User: The target is the putative pterin-4-alpha-carbinolamine dehydratase from Piscirickettsiaceae.

Target sequence: MTTEIALKDQSCETIEKGSKAMIIPRIESYLSQMPGWDVPLDYQTLTKTFSFKNYHQTVAFVNAITWVAHKEDHHPEICFGYNECKVILTTHSIKGISQNDFIMAAKIDALLD

Starting minibinder: SLFYLFNEKMSKSDAFQFLLFELAIKKSDDDDVSDKDVLKYGMNEFKEFAKDSDDYDDDFVEFHENIFKKLIQ

Here is the predicted structure of the unmutated complex.
């Protein structure tokens, strides 16, 4: 029997110089647990688009993400309009995807559970 | 910055949302107040503002409260 801390309950950690980007089999394993998140063919970014009733809800969601990003010190690119918000996660220092990207994705998903 | 948020092309309700979160983030960095207390204060301030505003319907007030509750957890 294994007990694992859920991604949404983990904390982002500083990525040390020389760290390697997450390997593709591990990316695919996490992705299978995270509906709606996509990884483009270059495996550099983790993205999802969220839809809302109106601009007020979209803004509230964006603001909540900025709080999470501040507390975790891991900052997505956020593109939003009237009723959609696209979230783009990557770890620039390794030019790829890290555990931190999946932690952030899970915490962002949890805002809407 | 707060200069922002009060131009003639942004509604006061949208400006209030951005202001509320910017102030909460700044307070959490500079004060000996817990994150939960800052977020609860922000949630309560929004509710009081919404009571006197025609800009927010009940569905949005509930959505906004649910977001803050998720942050507080």
């Amino acid at each position: 029997m294994t007990t694992e801390i859920a991604l949404k309950d983990q904390s982002c950690e500083t990525i040390e110089k020389g760290s390697k980007a997450m390997i593709i089999p591990r990316i695919e394993s996490y992705l299978s647990q995270m509906p709606g998140w996509d990884v483009p063919l270059d495996y550099q970014t983790l993205t999802k688009t969220f839809s809302f009733k109106n601009y007020h809800q979209t803004v509230a969601f964006v603001n909540a993400i900025t709080w999470v990003a501040h507390k975790e010190d891991h900052h997505p690119e956020i593109c939003f309009g009237y009723n959609e918000c696209k979230v783009i996660l990557t770890t620039h220092s390794i030019k790829g995807i890290s555990q931190n990207d999946f932690i952030m994705a899970a915490k962002i998903d949890a805002l809407l559970d | 910055s707060l200069f922002y948020l009060f131009n003639e092309k942004m509604s006061k309700s949208d400006a209030f949302q951005f202001l509320l979160f910017e102030l909460a983030i700044k307070k959490s960095d500079d004060d000996d107040v817990s994150d939960k207390d800052v977020l609860k204060y922000g949630m309560n301030e929004f509710k009081e503002f919404a009571k006197d505003s025609d800009d927010y319907d009940d569905d949005f007030v509930e959505f906004h409260e649910n977001i803050f509750k998720k942050l507080i957890q």

Model: Every structure and outcome here is a computational prediction, and none comes from an assay.

User: What happens with Phe21Gln in the binder's helix 2, plus Phe60Gln and Lys70Phe in helix 4?

Model: Predicted affinity falls sharply, so the starting design remains the reference. There, Phe21 lies against the target's Asn63 and Ala64, Phe60 against its His56, Gln57 and Ala60, and Lys70 against its Leu111 and Asp113. The variant cannot be placed reliably. Lost nonpolar surface may contribute, but the three effects cannot be separated.

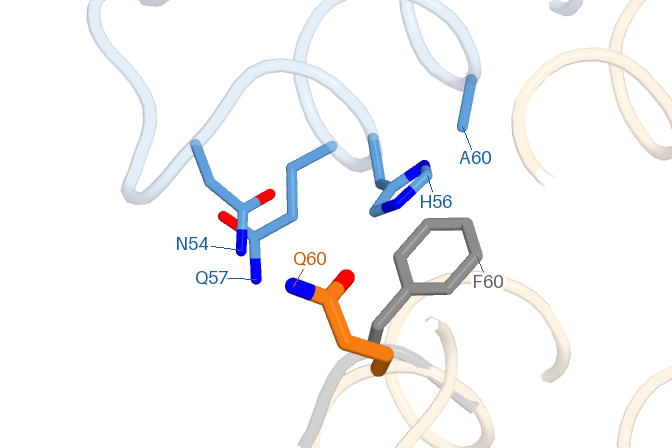
Phe60Gln beside target Asn54, His56, Gln57 and Ala60, with the old side chain gray, the new one orange and the target's residues blue. Each close-up shows one of several predicted models, with close polar atoms joined by dashes; a bond that most other predictions lack is treated as absent in the text.

User: And Phe21Leu alone?

Model: It is inferior by the score and is dropped. Leucine keeps no lasting hold on the target's Asn63 and Ala64, and binder Lys70 no longer rests against target Asp113. In this setting, being hydrophobic is apparently not enough to replace the ring.

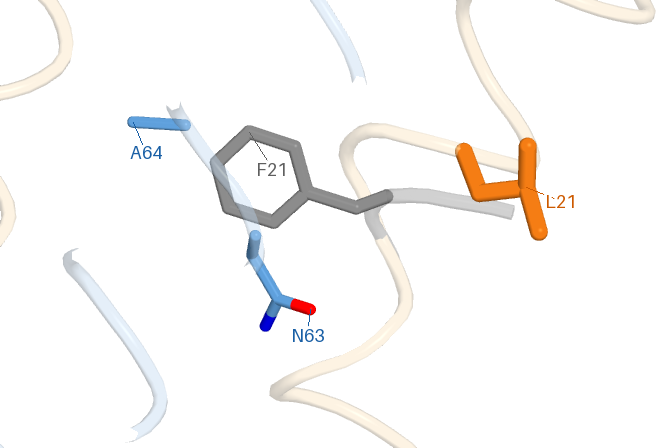
Phe21Leu with target Asn63 and Ala64.

User: What about Asp29Arg in helix 2, Leu39Phe in helix 3 and Asp55Ser in a loop?

Model: Together they are expected to reduce affinity greatly. In the reference, Asp29 hydrogen-bonds to target His70, Leu39 sits against target Trp67, and Asp55 only grazes target His56. No dependable complex emerges for the variant. Arginine cannot accept a hydrogen bond as aspartate can, and phenylalanine might crowd the tryptophan, but neither is tested alone.

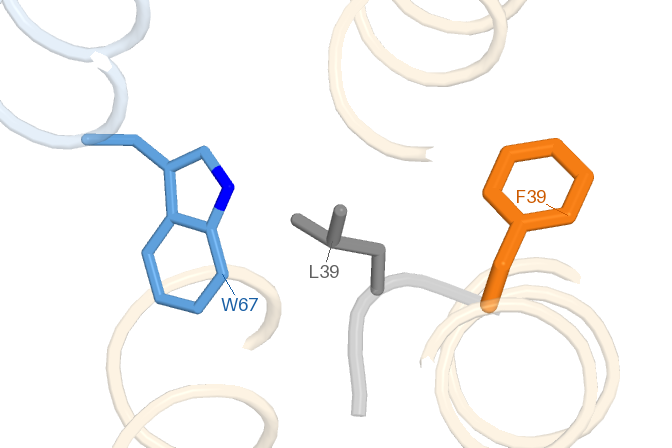
Leu39Phe next to target Trp67.

User: How does Ala24Lys, in helix 2, fare?

Model: Predicted affinity falls, and the reference stands. Ala24 lies against the target's Trp67, and with lysine the binder's placement becomes uncertain. A long, charged side chain probably fits poorly where a methyl group meets the indole ring.

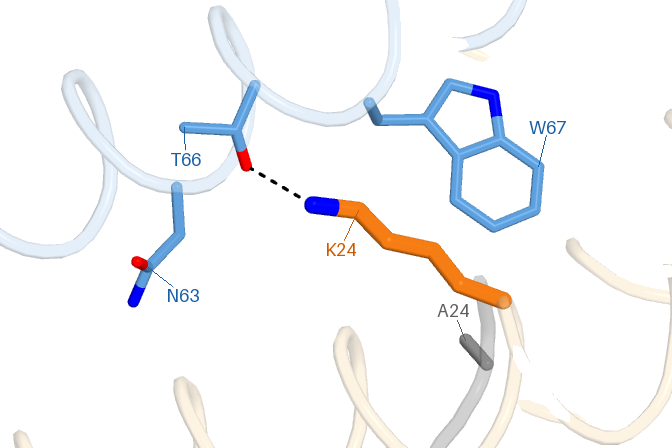
Ala24Lys near target Asn63, Thr66 and Trp67.

User: What does Glu45Ser do in helix 3?

Model: It is expected to enhance affinity, and this variant becomes the reference. Neither glutamate nor serine makes a sustained contact with the target. Binder Phe21 does gain a contact with target Trp67, so the benefit may be indirect, though the contacts do not show how it arises.

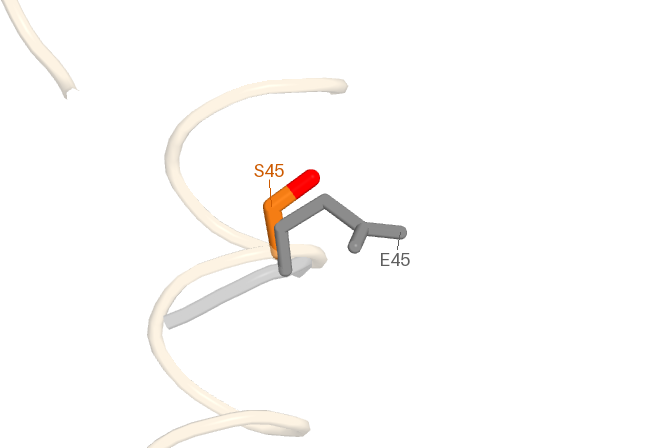
Glu45Ser, with no target residue close enough to be drawn.

User: Suppose that reference takes Asp29Leu, Asp55Asn and Lys70Ile.

Model: The result is far inferior by the score, and it has no trustworthy binding position. Leucine cannot make Asp29's hydrogen bond to target His70, and isoleucine lacks the amine with which Lys70 can bond to the backbone of target Asp113. Asp55 has only a marginal contact with target His56, so the other two mutations are likelier suspects.

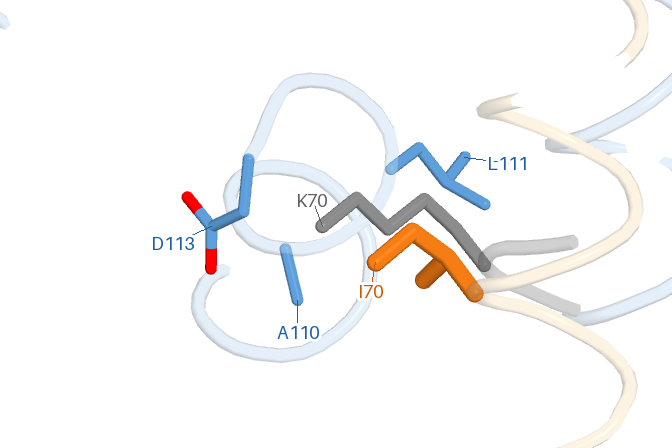
Lys70Ile with target Ala110, Leu111 and Asp113.

User: And Tyr56Phe, in the loop before helix 4?

Model: On its own it is expected to reduce affinity, so it is not kept. Binder Tyr56 rests against target His56, whereas the phenylalanine does not stay in contact. Only a hydroxyl is removed, which suggests that the ring's position is easily disturbed.

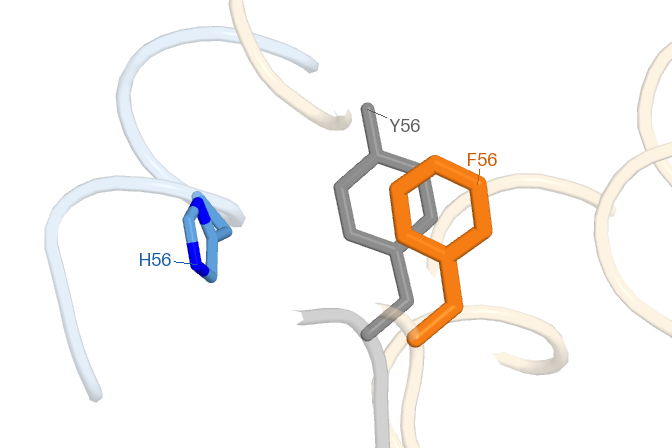
Tyr56Phe beside target His56.

User: What if Tyr56Phe comes with Phe6Tyr in helix 1 and Ala24Leu?

Model: Predicted affinity rises sharply, and all three enter the reference. Leu24 takes over alanine's contact with target Trp67, and Phe56 now stays against target His56. Tyr6 gives up Phe6's contact with target Phe80. Elsewhere, binder Gln17 gains a hydrogen bond to the backbone of target His56, and binder Asp35 settles against target Lys71. Binder Phe21 leaves target Ala64, and binder Lys70 loses its bond to the backbone of target Asp113.

Leucine plausibly covers more of the indole than alanine does, without lysine's charge, but no variant isolates it. The effect of Tyr56Phe seems to depend on its surroundings.

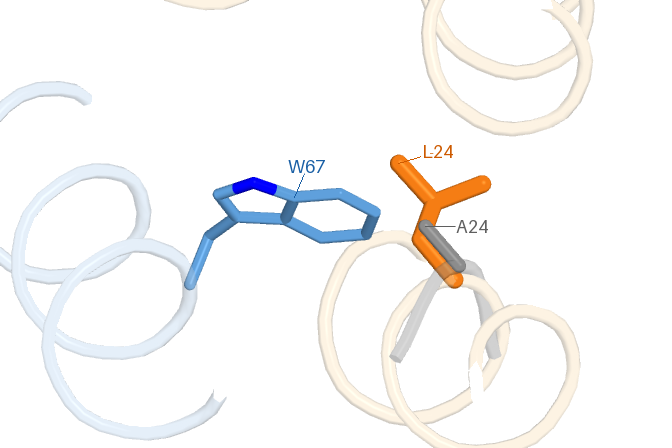
Ala24Leu next to target Trp67.

User: How about Lys9Asn in a loop, Asp14Val in helix 2 and His64Gln in helix 4?

Model: This variant is superior by the score and becomes the reference. Val14 keeps the contact with target Tyr55 but loses aspartate's hydrogen bond to target His56. Gln64 only brushes target Ala60, which His64 lies against, and position 9 stays clear of the target. A nonpolar neighbour may suit the tyrosine ring, although the contacts alone do not explain the gain.

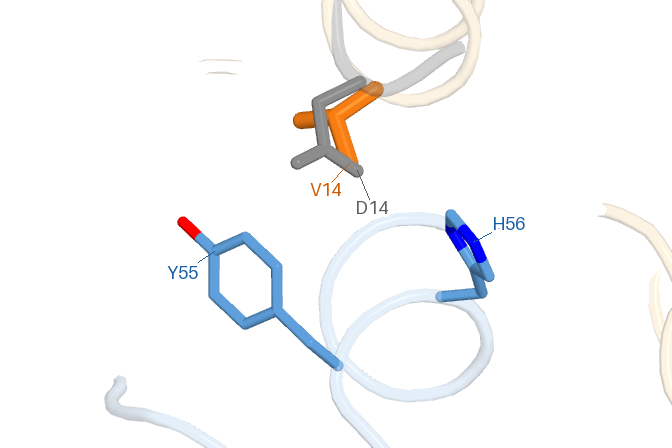
Asp14Val with target Tyr55 and His56.

User: What does Phe21Thr do?

Model: Predicted affinity is about unchanged, so Phe21 stays. The ring touches target Asn63 and Trp67, while threonine keeps only Asn63 and adds a hydrogen bond to it. Binder Phe18 shifts from target Phe80 toward Asn63, and binder Leu71 loses target Ala64. The new bond may offset those losses, an option leucine lacks at position 21.

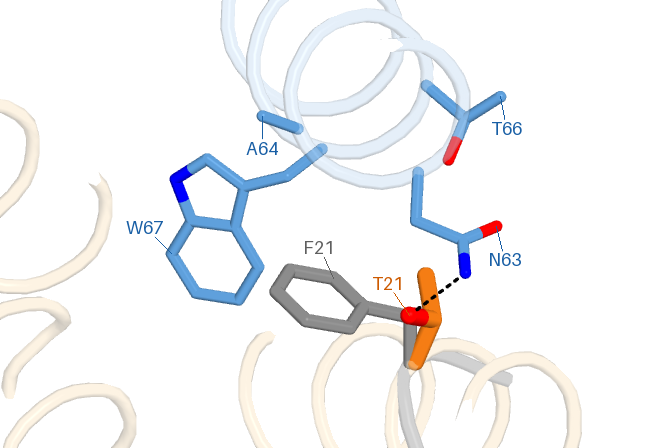
Phe21Thr among target Asn63, Ala64, Thr66 and Trp67.

User: And Phe18Asn, one turn earlier in helix 2?

Model: It is roughly level by the score and is not adopted. Phe18 covers target Val59 and Phe80, whereas asparagine hydrogen-bonds to target Asn63. Binder Lys70 regains its bond to the backbone of target Asp113, and binder Leu71 again loses target Ala64. Here too, polar bonding seems to compensate for nonpolar contact.

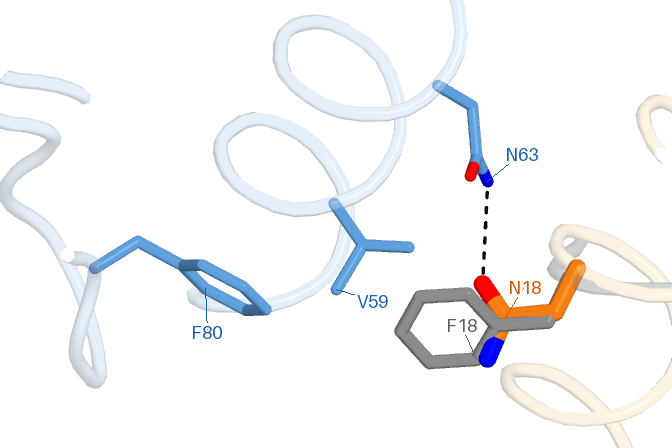
Phe18Asn with target Val59, Asn63 and Phe80.

User: What about Phe21Leu with Val38His in helix 3 and Phe63Asp in helix 4?

Model: Predicted affinity falls steeply, and the binding arrangement is left unresolved. In the reference, Phe21 and Val38 both touch target Trp67, and Phe63 nestles among target Phe52, Gln57, Ala60 and Leu112. Burying aspartate in that largely nonpolar patch is probably costly, though histidine may disturb the tryptophan contacts and Phe21Leu is already unfavorable alone.

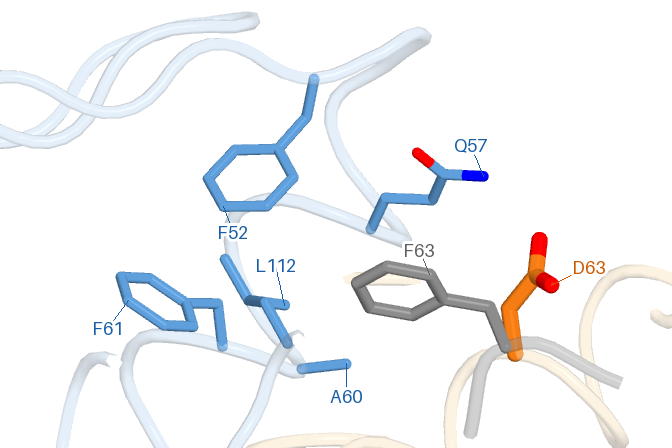
Phe63Asp overlaid on the reference pose, with target Phe52, Gln57, Ala60, Phe61 and Leu112.

User: And Phe21Leu with Gln17Ser, also in helix 2, and Lys70Tyr?

Model: That set is expected to reduce affinity and is discarded. Ser17 retains the main-chain hydrogen bond to target Asn63 but loses glutamine's contacts with target His56 and Val59, presumably because it is too short. Leu21 keeps target Asn63 and trades Trp67 for Thr66. Tyr70 lies against target Ala110 and Leu111 but forfeits lysine's salt bridge to target Asp113. Binder Ile25 also loses target Thr66 and Trp67, and binder Phe18 loses target Phe80, so the cost may be widely shared.

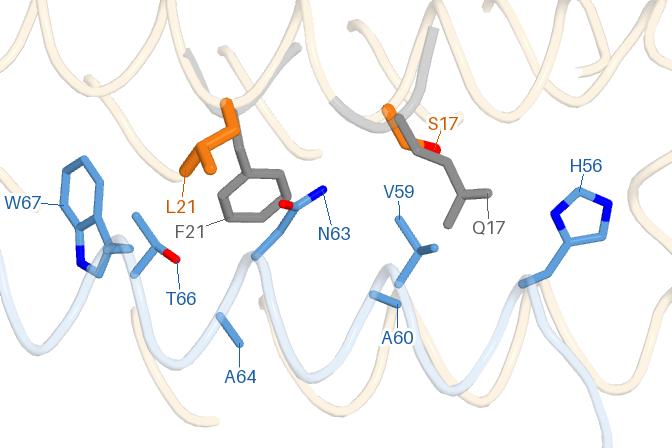
Gln17Ser and Phe21Leu along target His56, Val59, Asn63, Thr66 and Trp67.

User: How do Leu24His and two helix 4 mutations, Gln64Thr and Leu71Tyr, fare together?

Model: They are far inferior by the score, with no credible model of the complex. Both leucines touch target Trp67 in the reference, and Leu71 also meets target Ala64 and Leu111, while Gln64 only skims target Ala60. Rigid rings with polar groups may fit badly in place of the two leucines.

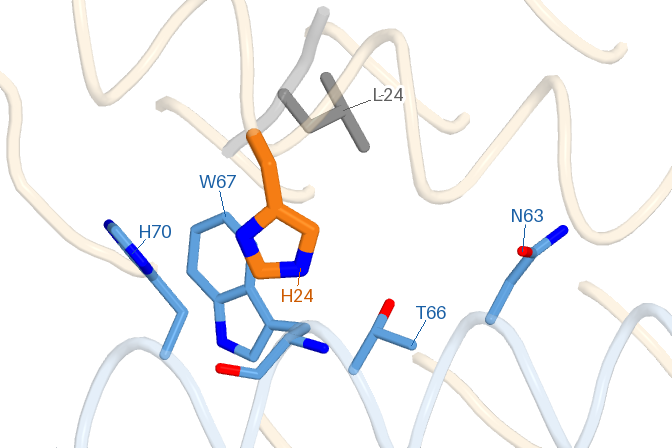
Leu24His overlaid on the reference pose, with target Asn63, Thr66, Trp67 and His70.

User: What happens with Gln64Trp alone?

Model: Predicted affinity falls, so Gln64 stays. Tryptophan makes fuller contact with target Ala60. Binder Gln17 also engages that alanine and bonds to its backbone, but loses its main-chain hydrogen bond to target Asn63, which binder Phe18 now touches. The bulky ring may nudge helix 2 out of place, so added contact need not mean a better fit.

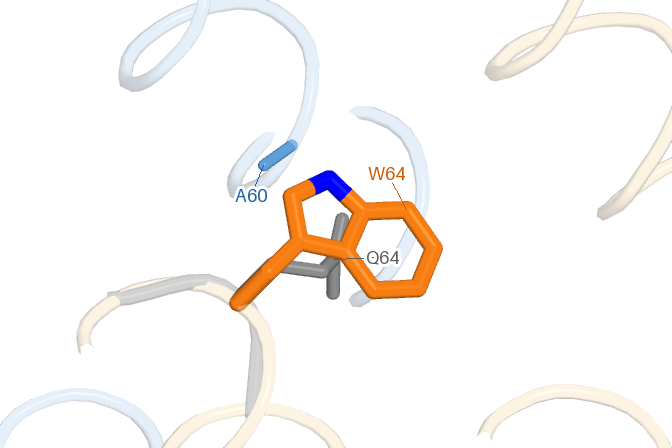
Gln64Trp beside target Ala60.

User: What about Val14Thr and Leu19Lys in helix 2, with Asp31Pro in the following loop?

Model: They are expected to leave affinity much as it is, and the reference is retained. Threonine, shaped like valine, keeps the contact with target Tyr55. Positions 19 and 31 do not engage the target before or after, which may explain their tolerance. New hydrogen bonds from binder Asp59 to target Gln57 and from binder Lys70 to the backbone of target Asp113 bring no net predicted gain.

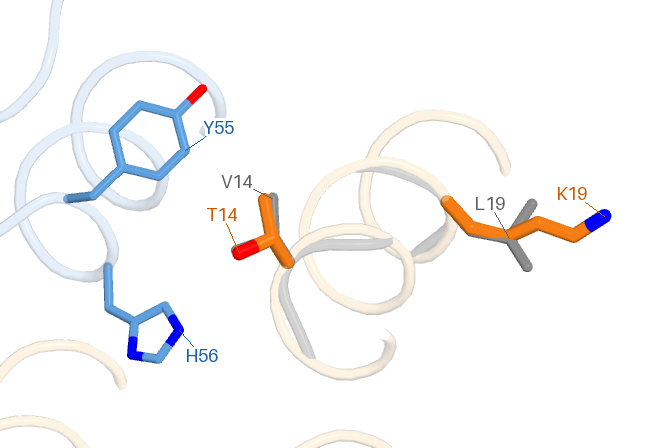
Val14Thr and Leu19Lys, with target Tyr55 and His56.

User: And Asp35Ile in helix 3, with Phe63Leu and Lys70Val?

Model: These are expected to reduce affinity severely, and the variant cannot be positioned with any certainty. The mutations remove the charges behind two salt bridges, Asp35 to target Lys71 and Lys70 to target Asp113. Leucine may also underfill Phe63's site between target Phe52 and Leu112. Any of these could contribute.

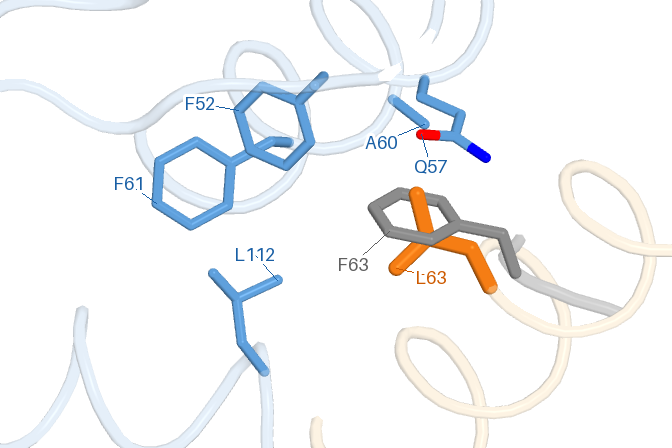
Phe63Leu among target Phe52, Gln57, Ala60, Phe61 and Leu112.

User: What does Phe63Leu do alongside Leu24Lys and Leu71Ala?

Model: Predicted affinity falls a long way, again without a reliable complex. Lysine puts a charge beside target Trp67, as in the unfavorable Ala24Lys. Alanine is probably too small to span target Ala64, Trp67 and Leu111 as Leu71 does, and the Phe63 ring is gone too. Their separate costs are unknown.

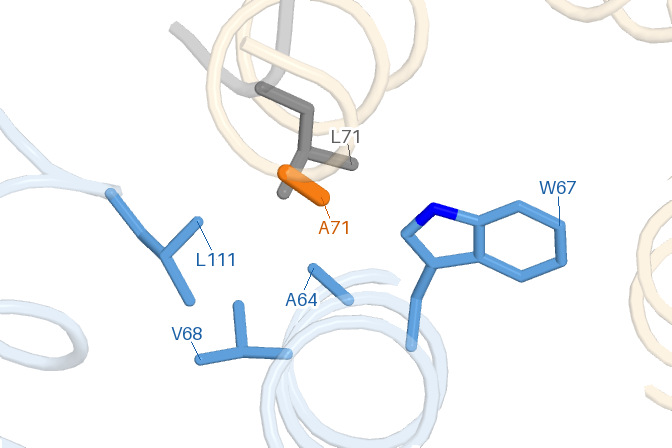
Leu71Ala with target Ala64, Trp67, Val68 and Leu111.

User: Which design comes out best, and what does this target want from a binder?

Model: The best carries Phe6Tyr, Lys9Asn, Asp14Val, Ala24Leu, Glu45Ser, Tyr56Phe and His64Gln. It is far superior to the start by the score, and its interface is modelled with confidence.

Final sequence: SLFYLYNENMSKSVAFQFLLFELLIKKSDDDDVSDKDVLKYGMNSFKEFAKDSDDFDDDFVEFQENIFKKLIQ

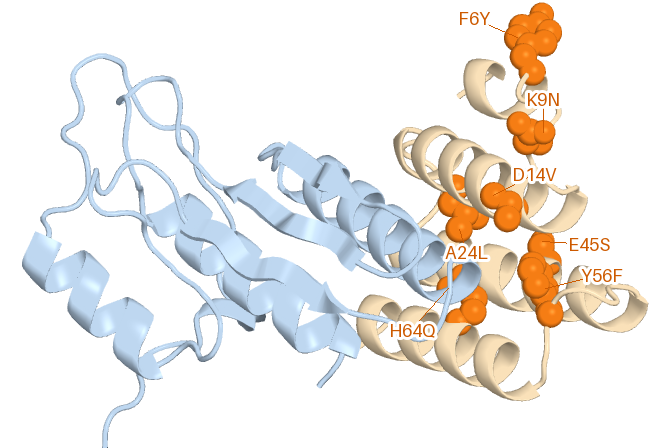
The final complex, with the target pale blue, the binder pale orange and side chains that differ from the start as orange spheres.

The predictions favor a mostly nonpolar cradle around target Trp67, built from binder Phe21, Leu24, Ile25, Val38, Leu39 and Leu71. They also favor aromatic rings at binder positions 60 and 63, covering the patch around target Gln57 and Ala60, with Phe63 reaching target Phe52 and Leu112. At the end of the site, valine or threonine at binder position 14 suits target Tyr55, and binder Gln17 and Phe56 meet target His56.

Around these, the favored design keeps polar pairs: binder Asp29 with target His70, Asp35 with target Lys71, Asp59 with target Lys53, and Lys70 with target Asp113. Support for most of these pairs and for the rings at 60 and 63 comes from combined mutations, so their individual importance is uncertain. Binder positions 18 and 21 can each accept a small polar residue that hydrogen-bonds to target Asn63, without predicted gain.

The predictions weigh against lysine at binder position 24, leucine at 21 and tryptophan at 64. More tentatively, they disfavor removing the rings at 60 and 63, replacing Leu71 with a much smaller or bulkier residue, and breaking the polar pairs at the rim.